Improving a Minibinder Against a Water Stress and Hypersensitive Response Domain-Containing Protein

The target was a water stress and hypersensitive response domain-containing protein from Gammaproteobacteria, possibly one domain of it.

Target sequence: MKLSRPIVLLTVVCLLGGCATGPRQIRLEPPSLQVENLRIEDGVVHFRLLVHNRNDHVLYLSEAAVAMRIDGTELFNAAWQLDLDMGPRGRELVTLDAPATPAGAEILSAAGQSGRAGLPFELSSAFVIEDMRDAEIGQKGFLHPVPGQPGEFR

Starting binder sequence: DRDRLEREYRRLLRRFRRVARRAIRVMRRARNAREAERAFRAFERDYLRYFRAAKRVAAGGDRDLAREYLDRFRAYYREFKRAARRKVRIDYGR

All structures and effects on binding described here were predicted by computer, not measured in a laboratory.

Variant 1. Two substitutions were made in the binder's third helix: arginine 78 to alanine and arginine 85 to isoleucine. Arg78 had formed a salt bridge with the target's Glu130, and Arg85 with its Asp131. The variant ranked worse than the starting design, which remained the running best. It had no reliable docked position. Removing positive charge opposite an acidic loop was a likely cause, although the effects of the two changes could not be separated.

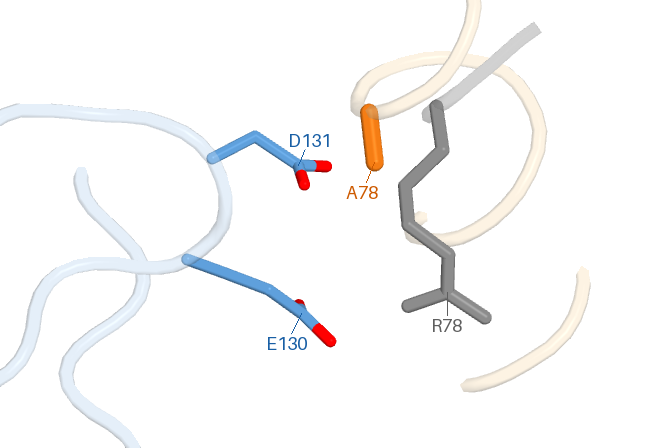
Arginine 78 to alanine near the target's Glu130 and Asp131, with the old side chain in gray, the new one in orange and target residues in blue. Dashes in these pictures mark polar contacts in a single prediction; the text counts only contacts that most of the models share.

Variant 2. In the binder's short strand, isoleucine 90 to valine was combined with aspartate 91 to proline. Ile90 had rested against the target's Leu28, while Asp91 had touched Gln25 and made backbone hydrogen bonds with Ile26 and Leu28. The pair was predicted to weaken binding and was dropped. No convincing complex emerged. Proline lacks a backbone amide hydrogen and so may have disrupted the pairing of binder and target strands, though the smaller valine could also have contributed.

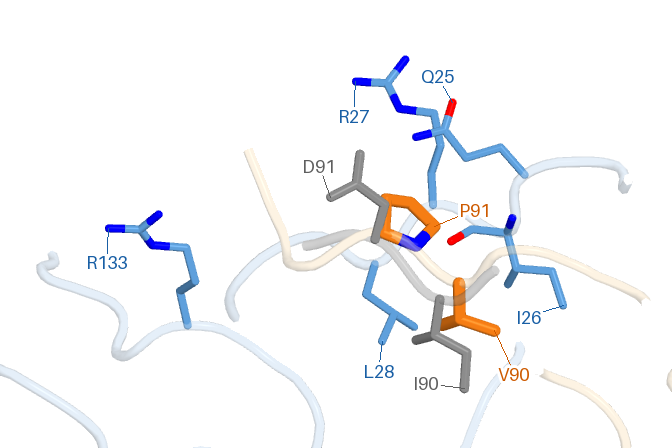
Isoleucine 90 to valine and aspartate 91 to proline, with the target's Gln25, Ile26, Arg27, Leu28 and Arg133.

Variant 3. The substitutions were glutamate 44 to aspartate, in the binder's second helix, and arginine 89 to proline, in the loop before its strand. Glu44 had packed against the target's His57 and Val58, hydrogen bonding to His57 and the Val58 backbone. Arg89 had touched the target's Gln25 and made a backbone hydrogen bond with Ile26. Predicted affinity was higher, and this became the running best. Asp44 kept those contacts except the bond to Val58, and Pro89 kept those of the arginine. The shorter acid may have fitted more closely, or proline may have stiffened the loop, but this variant could not distinguish the two.

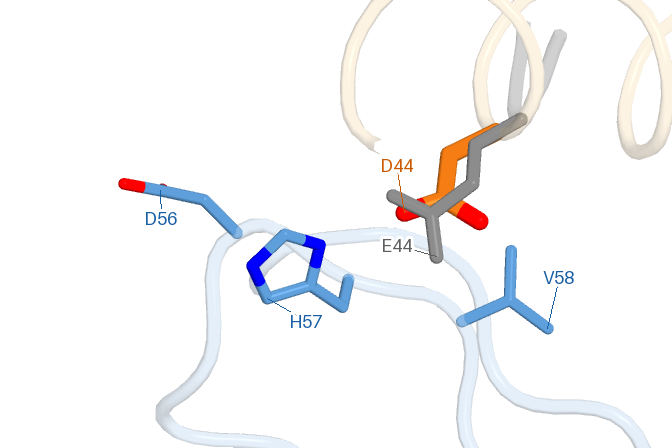
Glutamate 44 to aspartate beside the target's Asp56, His57 and Val58.

Variant 4. Changing aspartate 44 to glutamate, with Pro89 retained, lengthened the binder side chain that lay against the target's His57 and Val58 and hydrogen bonded to His57. This ranked worse, so Asp44 stayed. The binder's placement became uncertain. Because the charge was unchanged, the result suggested that length mattered here and that aspartate had contributed to the previous gain.

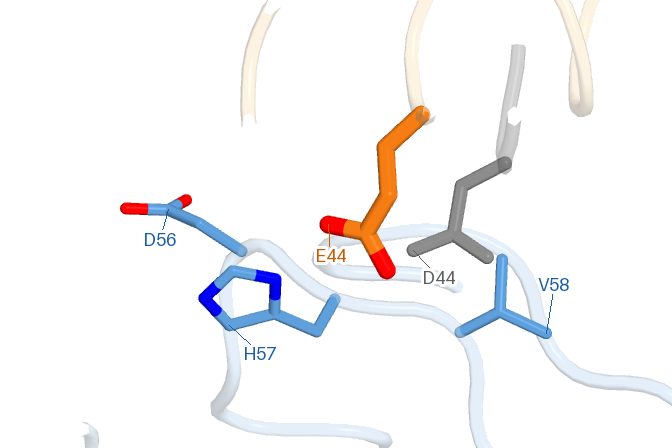
Aspartate 44 to glutamate, with the target's Asp56, His57 and Val58.

Variant 5. Next came arginine 85 to asparagine. In the running best, the binder's Arg85 had hydrogen bonded to the backbone of the target's Asp131. The substitution was expected to hurt and was not kept. No dependable binding arrangement was found. Asparagine can donate hydrogen bonds, but, like the isoleucine tried earlier, it probably lacked the reach and charge suited to this acidic loop.

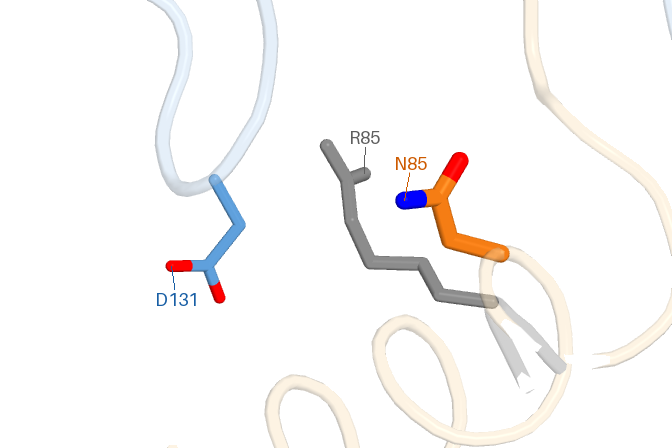
Arginine 85 to asparagine near the target's Asp131.

Variant 6. In the binder's second helix, glutamate 37 to phenylalanine replaced a residue that had hydrogen bonded to the target's His57. Predicted affinity was lower, and the running best stood. Phe37 packed against the target's Arg24 and Ile26 instead. That packing apparently did not repay the loss of a polar contact, which a plain hydrocarbon ring could not replace.

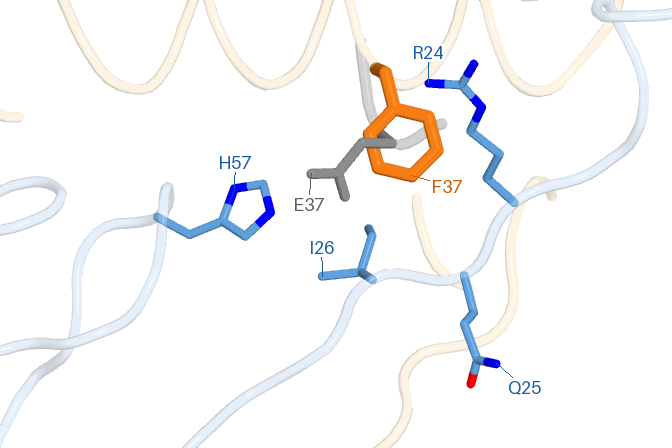
Glutamate 37 to phenylalanine, with the target's Arg24, Gln25, Ile26 and His57.

Variant 7. The substitution tyrosine 47 to leucine altered the middle of the same helix, where Tyr47 had leaned on the target's Val58 and hydrogen bonded to its Asp85. The variant ranked far worse and was discarded. It could not be docked with confidence. Leucine remained hydrophobic but had neither the ring nor the hydroxyl, so it probably could not serve both target residues at once.

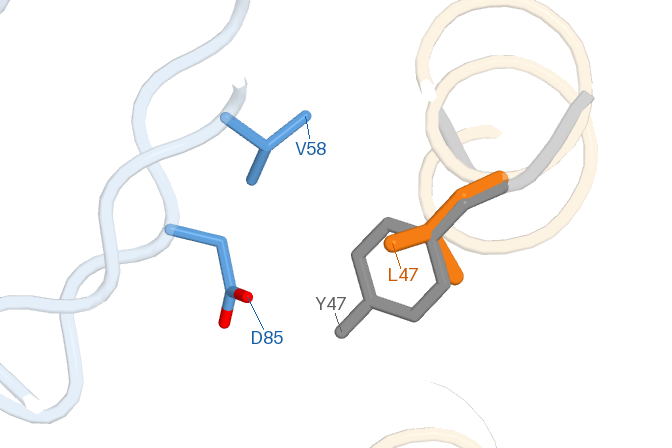
Tyrosine 47 to leucine, laid onto the earlier design's pose, with the target's Val58 and Asp85.

Variant 8. With glutamate 37 to tyrosine, the binder residue that had hydrogen bonded to the target's His57 was changed again. This was predicted to strengthen binding and became the running best. Tyr37 packed against the target's Pro23, Ile26 and Asp56 and hydrogen bonded to the Arg27 backbone. Elsewhere, the binder's Ala33 reached the target's Gln25, and its Tyr77 bonded to the Val58 backbone. The binder gave up Arg41's salt bridge to Asp56, Asp44's bond to His57 and Tyr92's contact with Arg133. Since tyrosine differs from phenylalanine only by a hydroxyl, that group likely made the difference by anchoring the ring.

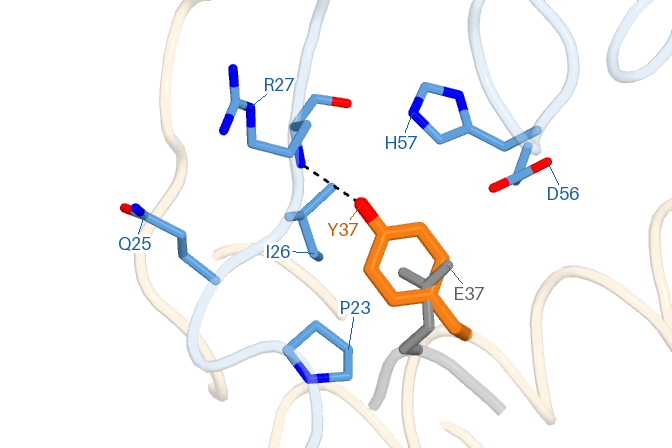
Glutamate 37 to tyrosine among the target's Pro23, Gln25, Ile26, Arg27, Asp56 and His57.

Variant 9. On the binder's strand, tyrosine 92 to lysine replaced a ring that had sat against the target's Leu28. Predicted affinity was much lower, and Tyr92 was retained. The complex had no well-defined arrangement. A flexible, charged side chain was presumably a poor cover for the nonpolar leucine.

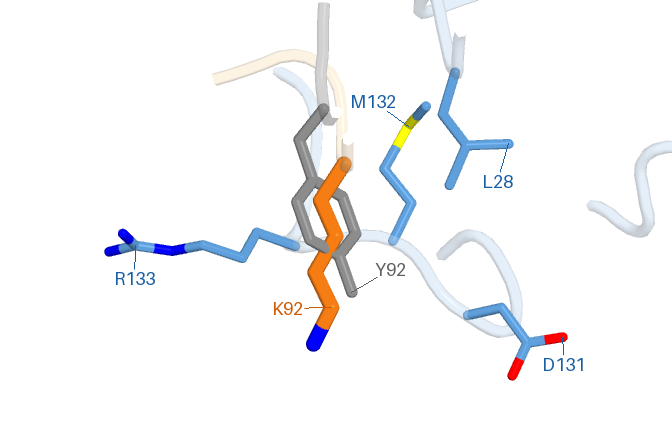
Tyrosine 92 to lysine, with the target's Leu28, Asp131, Met132 and Arg133.

Variant 10. The substitution tyrosine 92 to histidine put a different ring in place of the one that had contacted the target's Leu28. It ranked far worse than the running best and was set aside. Again the binder had no trustworthy position. Histidine is smaller and more polar than tyrosine, which suggested that the site needed a broad hydrophobic face and that aromatic character alone was insufficient.

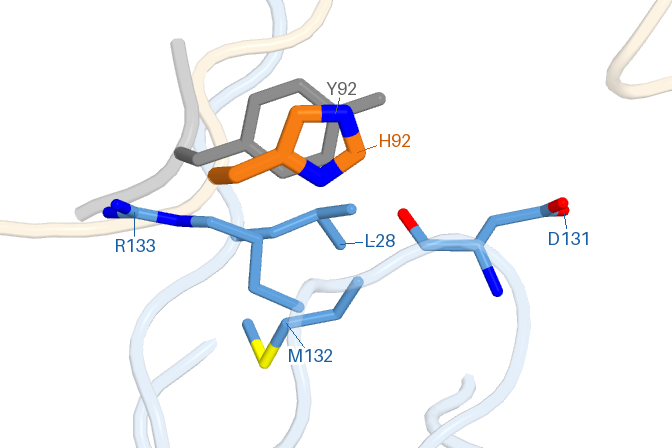
Tyrosine 92 to histidine, with the target's Leu28, Asp131, Met132 and Arg133.

Variant 11. Back in the binder's second helix, phenylalanine 51 to histidine changed a residue that had packed against the target's Asp85. It was expected to hurt and was not carried forward. His51 kept the packing and added a hydrogen bond to Asp85. The binder's Asp44 also regained its bond to the target's His57, and Tyr92 touched Asp131. However, Tyr37 lost its hold on the target's Asp56 and Arg27, and Ala33 left Gln25. The local gain may have come with a shift that loosened contacts farther along the helix.

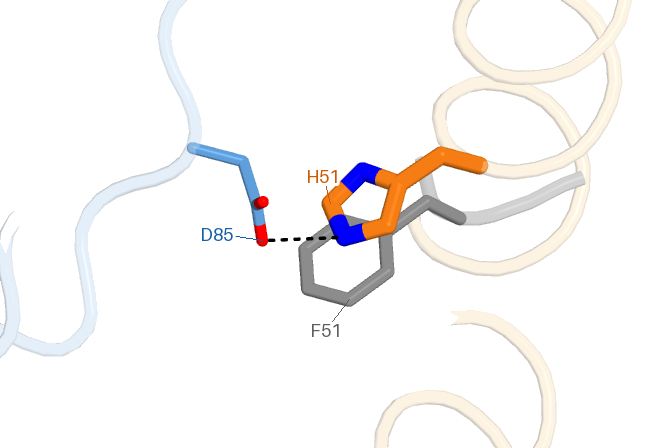
Phenylalanine 51 to histidine beside the target's Asp85.

Variant 12. The substitution tyrosine 47 to tryptophan enlarged the binder residue that had packed on the target's Val58 and hydrogen bonded to Asp85. Binding was predicted to weaken greatly, so Tyr47 stayed. No reliable complex was modelled. Tryptophan is bulkier and holds its hydrogen bond donor in a different place. Together with the leucine result, this pointed to a need for tyrosine's particular shape and hydroxyl.

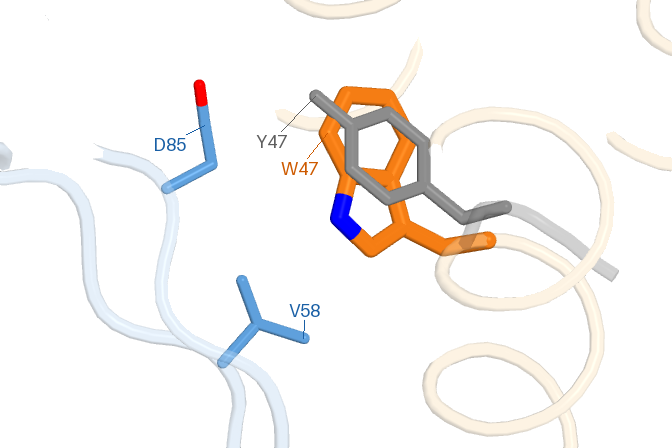
Tyrosine 47 to tryptophan, with the target's Val58 and Asp85.

Variant 13. Through phenylalanine 51 to isoleucine, the binder ring that had rested on the target's Asp85 became a branched aliphatic side chain. The variant ranked far better and took over as the running best. Ile51 still packed on Asp85, and the new contacts came from its neighbours. The binder's Lys55 formed a salt bridge with Asp85 and a hydrogen bond to the target's Asp83 backbone, while its Arg74 gained a salt bridge with Asp83. Removing the ring may have given these basic residues better access to the acidic patch, which histidine, still a ring, had not done.

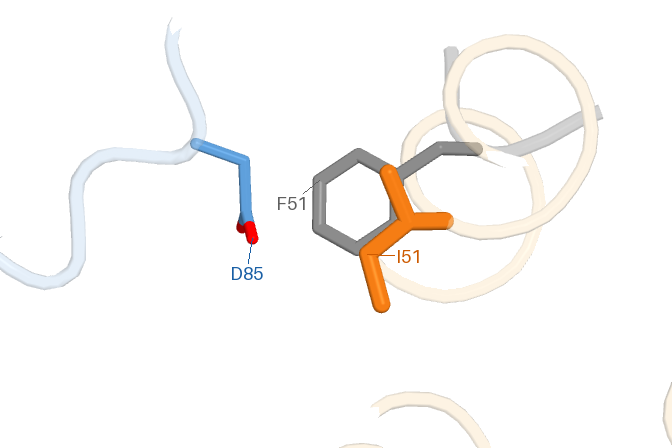
Phenylalanine 51 to isoleucine beside the target's Asp85.

Variant 14. This variant paired aspartate 44 to glutamate with tyrosine 92 to lysine. In the running best, Asp44 had packed against the target's His57, Val58 and Pro88 and bonded to the Val58 backbone, while Tyr92 had covered Leu28. Predicted affinity was much lower, and neither change was kept. Glu44 gained a hydrogen bond to His57 but lost Pro88, and Lys92 touched the target's Asp131 instead of Leu28. The binder's Ala33 also came away from the target's Pro23, Arg24 and Gln25. Each substitution had ranked worse alone in an earlier design, so both may have contributed.

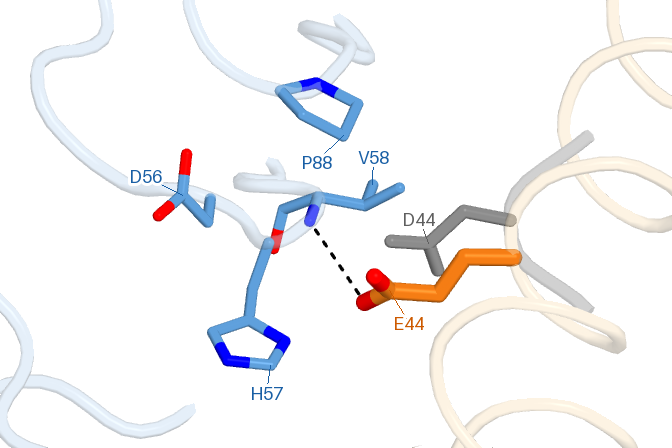
Aspartate 44 to glutamate, with the target's Asp56, His57, Val58 and Pro88.

Variant 15. The binder's second helix received alanine 33 to leucine and tyrosine 47 to histidine. Ala33 had nestled against the target's Pro23, Arg24 and Gln25, and Tyr47 had spanned Val58 and Asp85. The combination was expected to hurt severely and was rejected. It left the binding position unresolved. Leucine may have crowded a close contact, but the loss of Tyr47 could have sufficed, given the other results at that position.

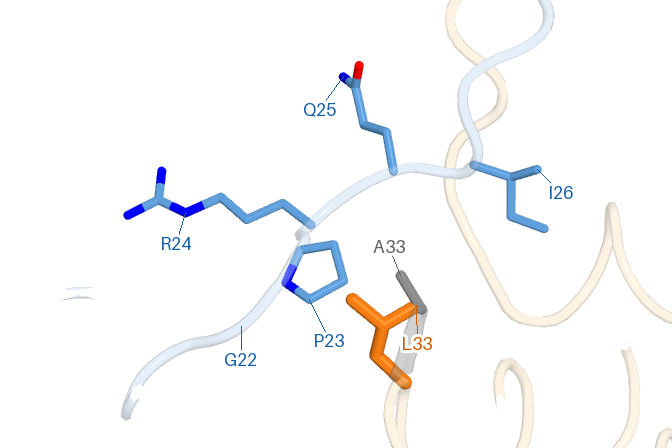
Alanine 33 to leucine, laid onto the earlier design's pose, with the target's Gly22, Pro23, Arg24, Gln25 and Ile26.

Variant 16. Here aspartate 44 to glutamate was made alone in the running best, where Asp44 had contacted the target's His57, Val58 and Pro88. It ranked far worse, and aspartate remained. Glu44 again bonded to His57 and lost Pro88. The binder's Lys81 gained packing on the target's Asp131, and Tyr92 on Met132, but Ala33 lost Pro23 and Gln25, and Ala36 lost Ile26. The longer side chain probably nudged the start of the helix away from the target, outweighing the added hydrogen bond.

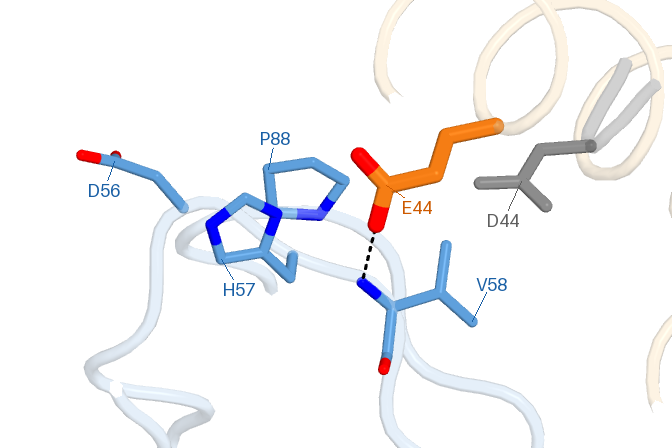
Aspartate 44 to glutamate near the target's Asp56, His57, Val58 and Pro88.

Variant 17. The substitution aspartate 44 to glutamate was joined by leucine 65 to phenylalanine in the binder's third helix. Asp44 had lain against the target's His57, Val58 and Pro88, whereas Leu65 had made no consistent contact with the target. The pair was predicted to weaken binding greatly, leaving the running best unchanged. Phe65 made no lasting contact either. The binder's Tyr37 picked up the target's His57, but the other shifts matched those seen with Glu44 alone, making glutamate the likely cause.

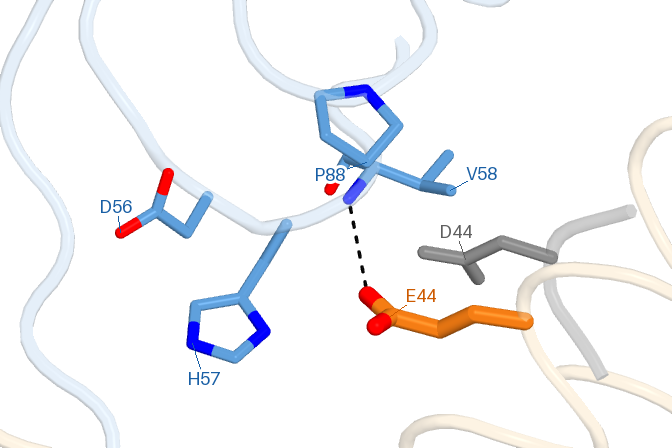
Aspartate 44 to glutamate beside the target's Asp56, His57, Val58 and Pro88.

The best design overall was variant 13, which ranked far better than the start and had a confidently predicted interface. It carried glutamate 37 to tyrosine, glutamate 44 to aspartate, phenylalanine 51 to isoleucine and arginine 89 to proline.

Final binder sequence: DRDRLEREYRRLLRRFRRVARRAIRVMRRARNAREAYRAFRAFDRDYLRYIRAAKRVAAGGDRDLAREYLDRFRAYYREFKRAARRKVPIDYGR

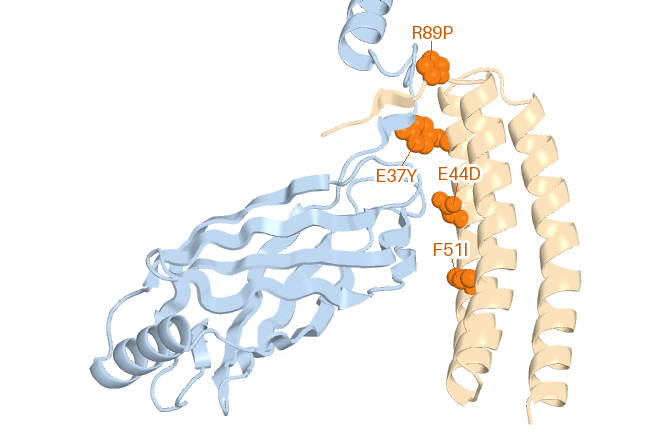
The whole final complex, with the target in pale blue, the binder in pale orange and the side chains that differ from the start as orange spheres.

For this target, the predictions favored a closely seated second helix with specific side chains. These were tyrosine at binder position 37, packing on the target's Ile26 and bonding to the Arg27 backbone; a short aspartate at 44, beside His57, Val58 and Pro88; tyrosine at 47, linking Val58 and Asp85; and isoleucine at 51, against Asp85. The binder's Ala33, Ala36, Phe40 and Leu48 completed this face, though none was tested alone.

The predictions also favored long, basic side chains opposite the target's acidic patches, with the binder's Lys55 and Arg74 near Asp83 and Asp85, and its Arg78, Lys81 and Arg85 near Glu130 and Asp131. At the binder's tail, they favored backbone pairing with the target's Ile26 and Leu28, and a large ring such as Tyr92 over Leu28. Proline was compatible with that pairing at 89 but suspect at 91.

The changes to avoid, as modelled, were glutamate at 44, phenylalanine at 37, a ring at 51, replacement of Tyr47, lysine or histidine at 92, and loss of Arg85. An added hydrogen bond at 44 or 51 did not raise predicted affinity when packing elsewhere along the helix was lost.